# Tuning an antibody Fv against a Chryseobacterium iron chaperone

The target is an iron chaperone from an unclassified Chryseobacterium: MGYQMPAFRYRGKPLVYFAGYKKHIGFYPGAEGIRTFETDFKERKYKFSKGAVQFPIHENLPLDLIIKIILFRAQEI

The starting Fv, with VH and VL each numbered sequentially: VH: QVQLVQSGAEVKKPGSSVKVSCKASGGSISKYIVSWVRQAPGQGLEWMGGIIAILGLDNYAQKFQGRVTITADESTSTAYMELSSLRSEDTAVYYCARDTFFYNFGYPFDVWGQGTMVTVSS VL: QSVLTQPPSVSGAPGQRVTISCTGGNSINFGDFDVHWYQQLPGAAPKLLIYGDDKRASGVPDRFSGSQSGTSASLAITGLQADDEADYYCQSLSDKLGGVFFGGGTQLTVL

Backbone model:
Amino acid sequence: MGYQMPAFRYRGKPLVYFAGYKKHIGFYPGAEGIRTFETDFKERKYKFSKGAVQFPIHENLPLDLIIKIILFRAQEI
Amino acid sequence: QVQLVQSGAEVKKPGSSVKVSCKASGGSISKYIVSWVRQAPGQGLEWMGGIIAILGLDNYAQKFQGRVTITADESTSTAYMELSSLRSEDTAVYYCARDTFFYNFGYPFDVWGQGTMVTVSS
Amino acid sequence: QSVLTQPPSVSGAPGQRVTISCTGGNSINFGDFDVHWYQQLPGAAPKLLIYGDDKRASGVPDRFSGSQSGTSASLAITGLQADDEADYYCQSLSDKLGGVFFGGGTQLTVL
């Protein structure tokens, strides 16, 4: 893992975080955040695992998708 | 084009709280991170925490965890930082700064407010 | 205490070249993290100067440049001018300490 921002919180509880690497940005919204949006990741050809998705560093972050995932996760807690 | 305008200087007693505002004009903060950075007299810059304004998600440097609350009001394009249990060591200029994280990863602070002097005197 | 170490001061004559170093010691590996530089003129807020190690912010003249070598980063200023007299800060992130860190700052004096 390269570098990491402190976790972003919603209502005092950790919700998501990001980690930066030289070639990609890791987004960690939790396992359900990954599972629920798997189709979107496949359509955009992002690499992902159970708890993380990777965004290429040479592209803009997919802000609208990130917002949708965060809003989904915020509703779970 | 975008400017961050902060509330005016404050003089506070030890043990009280201060809340500093940071309003964007000529643009929006909603899809940015707004961070707070302080500078004690004659000292360097110290990051306190930040907020993703459109989502209301905040984070904090470990040193300030529990004493700082960062909030945002997207409808007025304004972020706030509240520091509680003030001590003389909290005397500093408090800056807000815009982070282009979502558009240009690397976490650079591209626009800064003018600063707010907070003096804690006993 | 700052985890990024900068010399407290540097000086140069008009027209000269100066460099300002920024080292992370054991806490920050610049091969893994971008370094950003800020200029703070007397009485003013900081202003972004260099981002992503070596990219100039909008409006910054090309006599300002940045570089890094994995153990240190450097800001170079050529053609030194009187209005370059300011404090300069490096900034990076740390996975070991978590968060955003600034160097202690370097006061540049133009003689």

All structures and binding effects here are computed estimates that experiments would need to confirm.

## VH L55D, VH F102Y and VL G99R

What happens when VH L55D, VH F102Y and VL G99R enter the starting design? The mutant greatly underperforms in silico and cannot be placed reliably, so the start remains the working design. VH L55 rests against target I67, I70 and L71, where burying aspartate is probably costly, though the other substitutions may contribute.

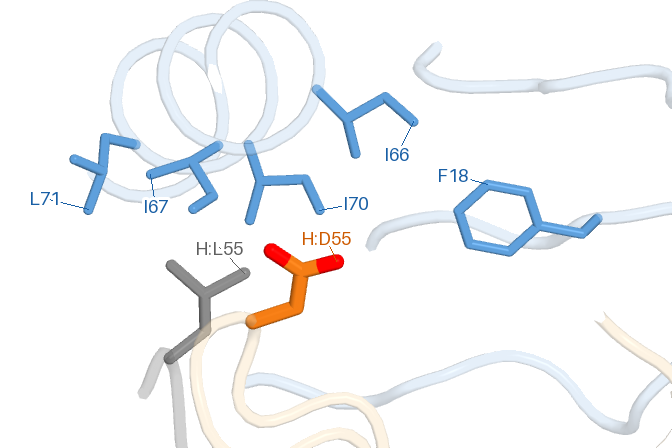
VH L55D overlaid on the earlier pose, with the old side chain gray, the new one orange and target residues, including I67, I70 and L71, blue. In every panel, a dashed line is a polar contact in that particular model; the description keeps to bonds found in a majority of the models.

## VH L55I, L57F and Y103F

How do VH L55I, L57F and Y103F fare together? They are expected to hurt badly, leaving no dependable pose. Both leucines lie against target I70, and VH L57 also meets target F8, Y10 and L15. All the replacements are hydrophobic, which suggests that shape matters too.

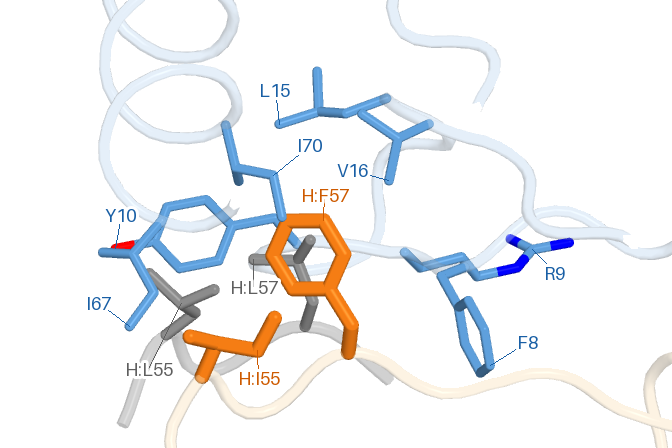
VH L57F and L55I near target F8, Y10, I67 and I70.

## VH F102Y, VL D34Y and VL K55E

What follows from VH F102Y, VL D34Y and VL K55E? This mutant is predicted to bind more tightly and becomes the working design.

VL D34Y trades a salt bridge with target K22 for packing against that lysine and a hydrogen bond to its backbone. VH F102Y gives up target L63, while VL position 55 has no lasting contact either way. Elsewhere, VH Y60, VH Y103 and VL D32 pick up target R9, L61 and Y21, respectively. The added packing may explain the gain, but no substitution can be credited alone.

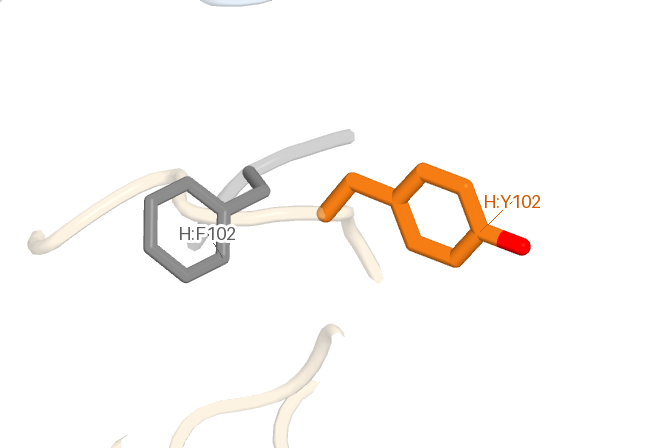
VH F102Y, with the old binder overlaid on the new pose.

## VL G99S

Does adding a small side chain through VL G99S matter? The mutant underperforms in silico. Glycine grazes target M5 and P6, whereas serine grazes only P6. Packing also rearranges elsewhere: VH L55 gains target F18, but VH W47 loses target P6 and VL D32 loses target Y21. There may be little spare room here.

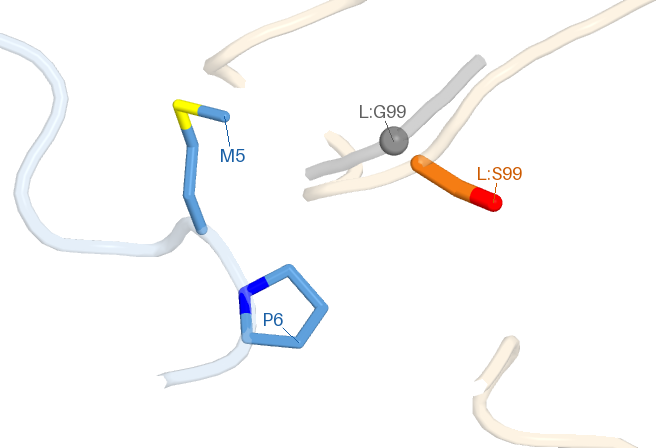
VL G99S beside target M5 and P6.

## VH F105E, VL D32W and VL D53E

What about VH F105E with VL D32W and D53E? Binding is predicted to be far weaker, with no trustworthy pose. VH F105 sits among target F8, F18, I25 and L61, probably a poor home for a charge. The VL substitutions could also disturb packing on target Y21 and a salt bridge to target K22.

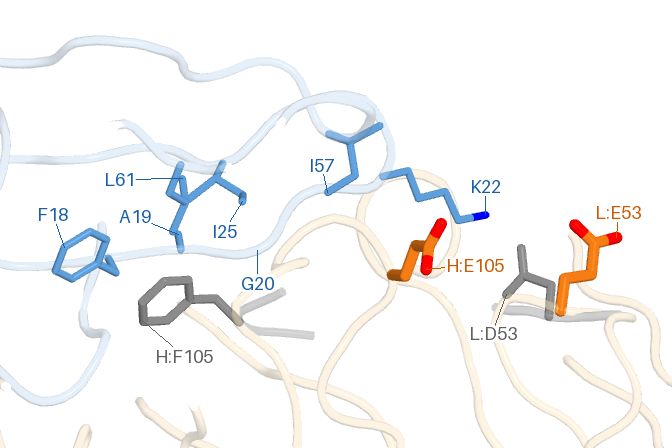
VH F105E and VL D53E overlaid on the earlier pose, near target F18, K22, I25 and L61.

## VH G106R

How does the interface respond to the long side chain of VH G106R? The mutant outperforms the working design in silico and replaces it. Glycine only brushes target G20. Arginine lies against it and hydrogen-bonds to the backbone of target Y21 and K22, so its reach and donor groups appear to suit this loop.

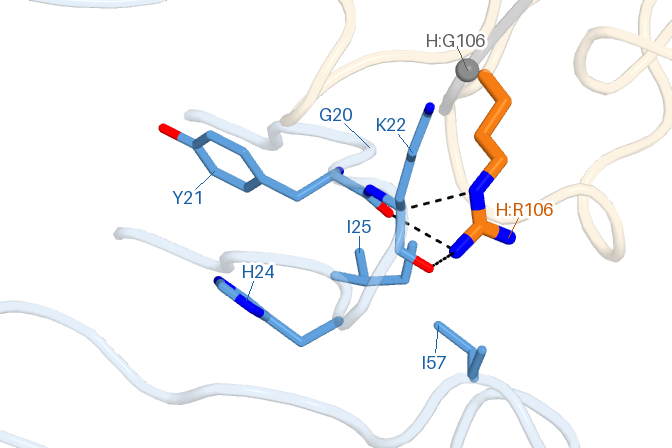
VH G106R with target G20, Y21 and K22.

## VL D32G

What does removing a side chain through VL D32G do? It is expected to hurt. The backbone hydrogen bond with target K22 survives, since it needs no side chain. Packing against target Y21 disappears, which is the likely cost.

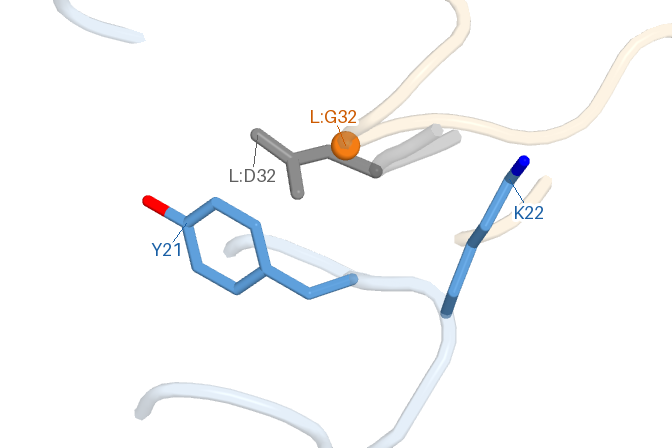
VL D32G beside target Y21 and K22.

## VH I33A, Y102F and R106G

Where do VH I33A, Y102F and R106G lead? The mutant is predicted to bind more weakly. VH position 33 makes no lasting contact before or after, and the restored VH F102 merely skims target I25 and E59. Losing the arginine's hold on target G20, Y21 and K22 probably contributes, given its effect when introduced alone.

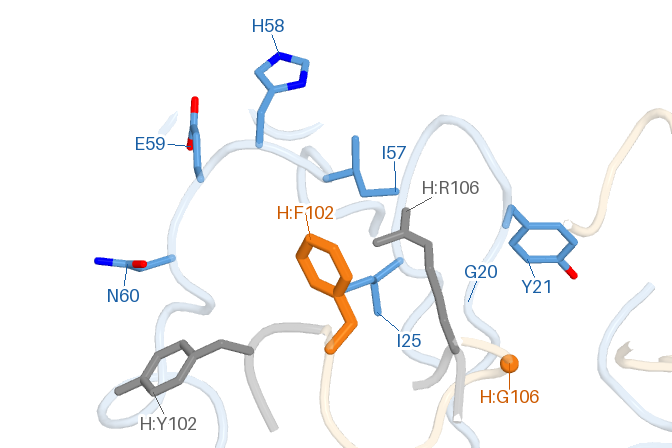
VH R106G and Y102F near target G20, Y21, I25 and E59.

## VH I52D, VL F30I and VL S94A

How does a mutant carrying VH I52D, VL F30I and VL S94A compare? It underperforms severely in silico, and its placement is uncertain. Aspartate seems a poor replacement for isoleucine against the ring of target F8. However, the backbone of VL F30 hydrogen-bonds to target K22 and VL S94 grazes target M5, so the cause may be shared.

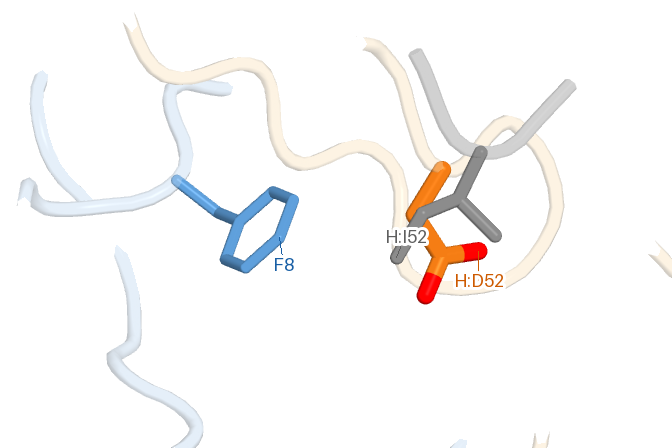
VH I52D overlaid on the earlier pose, beside target F8.

## VH I54V, VH N104V and VL G99V

What comes of the valines in VH I54V, VH N104V and VL G99V? Together they are expected to hurt. The pose shifts: VH position 104 moves from target I25 and L61 to H58, VL position 99 leaves target M5 and P6, and VH position 54 stays peripheral. VH F105 loses target F8 and F18, and VH R106 stops packing on target G20. These losses plausibly outweigh the new contacts of VH L55 and L57 with target F18.

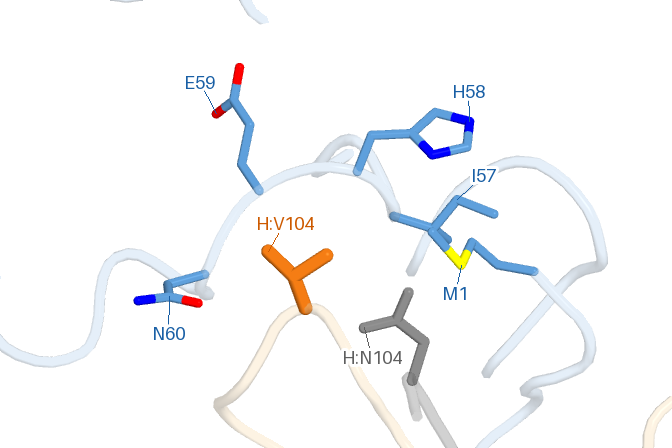
VH N104V near target I57 and H58, with the old binder overlaid on the new pose.

## VH L57R

What is the effect of VH L57R alone? Much weaker binding is predicted, and no reliable pose emerges. Leucine nestles among target F8, Y10, V16 and I70, a largely nonpolar patch that probably accommodates neither arginine's length nor its charge.

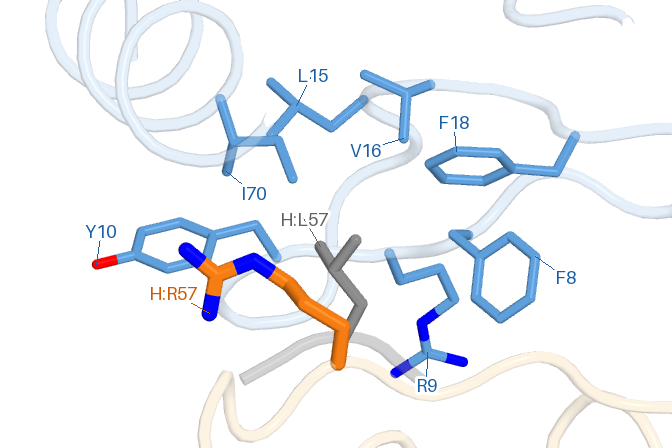
VH L57R overlaid on the earlier pose, among target F8, Y10, V16 and I70.

## VH L55N, VH F105W and VL G31S

How do VH L55N, VH F105W and VL G31S play out? The mutant underperforms by a wide margin in silico, without a credible pose. Asparagine may sacrifice leucine's packing on target I67 and I70, and tryptophan may be too bulky where phenylalanine meets target F8 and F18. Their effects cannot be separated from that of replacing VL G31, which only brushes target K22.

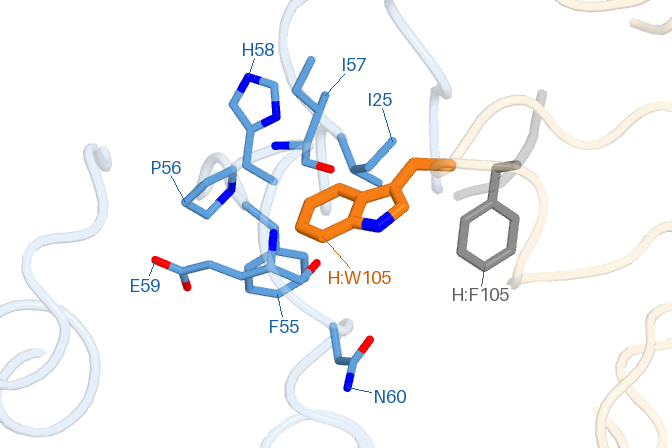
VH F105W overlaid on the earlier pose, near target I25, F55 and I57.

## VH I52N, G56Q and L57I

What do VH I52N, G56Q and L57I bring? They are expected to hurt greatly. VH I52N loses target F8, while the glutamine gains target Y10. VH L57I keeps target F8 and Y10 but exchanges V16 and I70 for R9 and F18. The new contacts apparently fail to replace the lost hydrophobic fit.

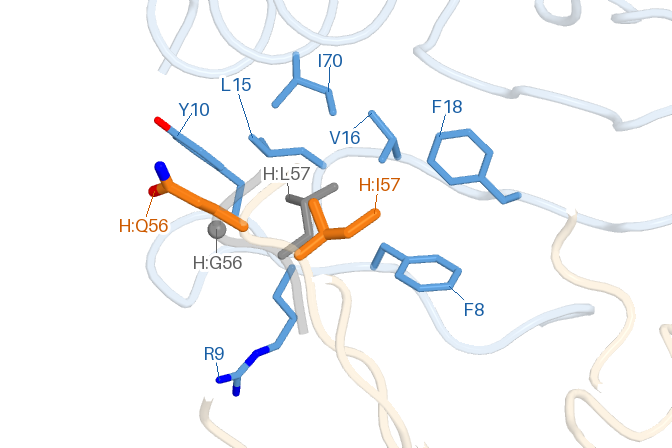
VH L57I and G56Q near target F8, R9, Y10 and F18.

## VH L57F

How does VH L57F behave by itself? It is predicted to bind far more weakly. The ring retains target F8, Y10 and I70 but loses V16. That modest change hardly explains so large a drop, though the site may prefer leucine's shape.

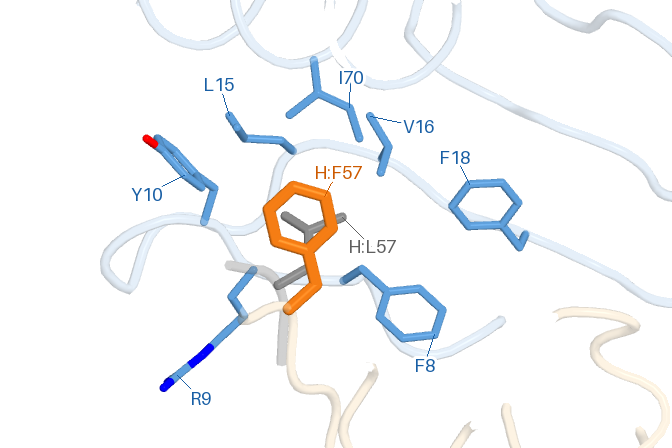
VH L57F among target F8, Y10, V16 and I70.

## VH K31R, F101E and D110G

What results from VH K31R, F101E and D110G? The mutant strongly outperforms the working design in silico and takes its place.

VH R31 now grazes target L63, VH F101E gives up target L61 and L63, and VH position 110 has no lasting contact either way. Elsewhere, VH N59 gains a hydrogen bond to the backbone of target P6, while VH L55 loses target I67. These contacts do not explain the size of the gain or single out a substitution.

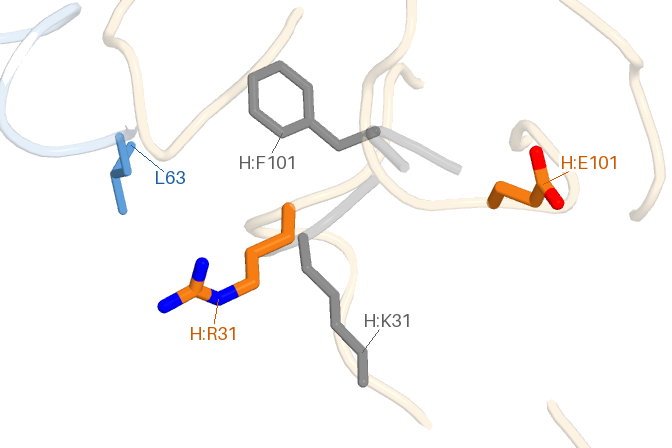
VH F101E and K31R near target L63, with the old binder overlaid on the new pose.

## VL G31D

What does the negative charge of VL G31D do? Predicted binding is essentially unchanged, and the working design keeps its glycine. Aspartate likewise only brushes target K22, forming no salt bridge. VH L55 loses target L63 and VH N59 loses its hydrogen bond to target P6, without evident net cost.

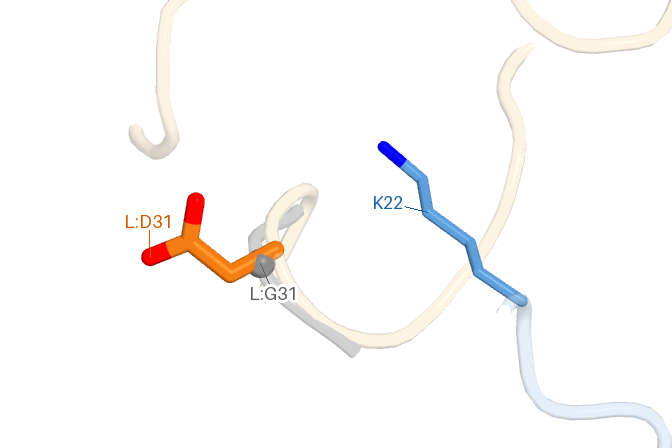
VL G31D beside target K22.

## What this target wants from a binder

The best design carries VH K31R, F101E, F102Y, G106R and D110G with VL D34Y and K55E: VH: QVQLVQSGAEVKKPGSSVKVSCKASGGSISRYIVSWVRQAPGQGLEWMGGIIAILGLDNYAQKFQGRVTITADESTSTAYMELSSLRSEDTAVYYCARDTEYYNFRYPFGVWGQGTMVTVSS VL: QSVLTQPPSVSGAPGQRVTISCTGGNSINFGDFYVHWYQQLPGAAPKLLIYGDDERASGVPDRFSGSQSGTSASLAITGLQADDEADYYCQSLSDKLGGVFFGGGTQLTVL

It is predicted to bind much more tightly than the start, and its interface is modelled with confidence.

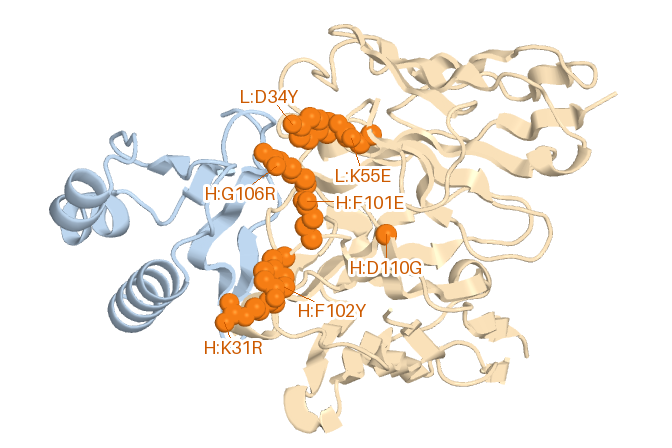
The final complex, with the target pale blue, the binder pale orange and side chains that differ from the start as orange spheres.

The predictions favor closely fitted hydrophobic side chains over the target's strands and helix: VH I52 on target F8, VH L55 on target L63, I66 and I70, and VH F105 on target F8, F18 and I25. Support for these comes from combined substitutions. The clearest preference is for leucine at VH 57, among target F8, Y10, V16, F18 and I70.

Around target G20, Y21 and K22, they favor packing combined with polar contacts. VH R106 supplies hydrogen bonds to the target's backbone, VL D32 and F33 lie against target Y21, and target K22 meets both the ring of VL Y34 and the charge of VL D53. Backbone pairing of VH D58 with target R9 and VL D95 with target Q4 extends the interface.

The predictions argue against arginine or phenylalanine at VH 57, glycine at VH 106 or VL 32, and serine in place of VL G99. Less certainly, they also disfavor polar residues at VH 52 and 55, and charge or extra bulk at VH 105.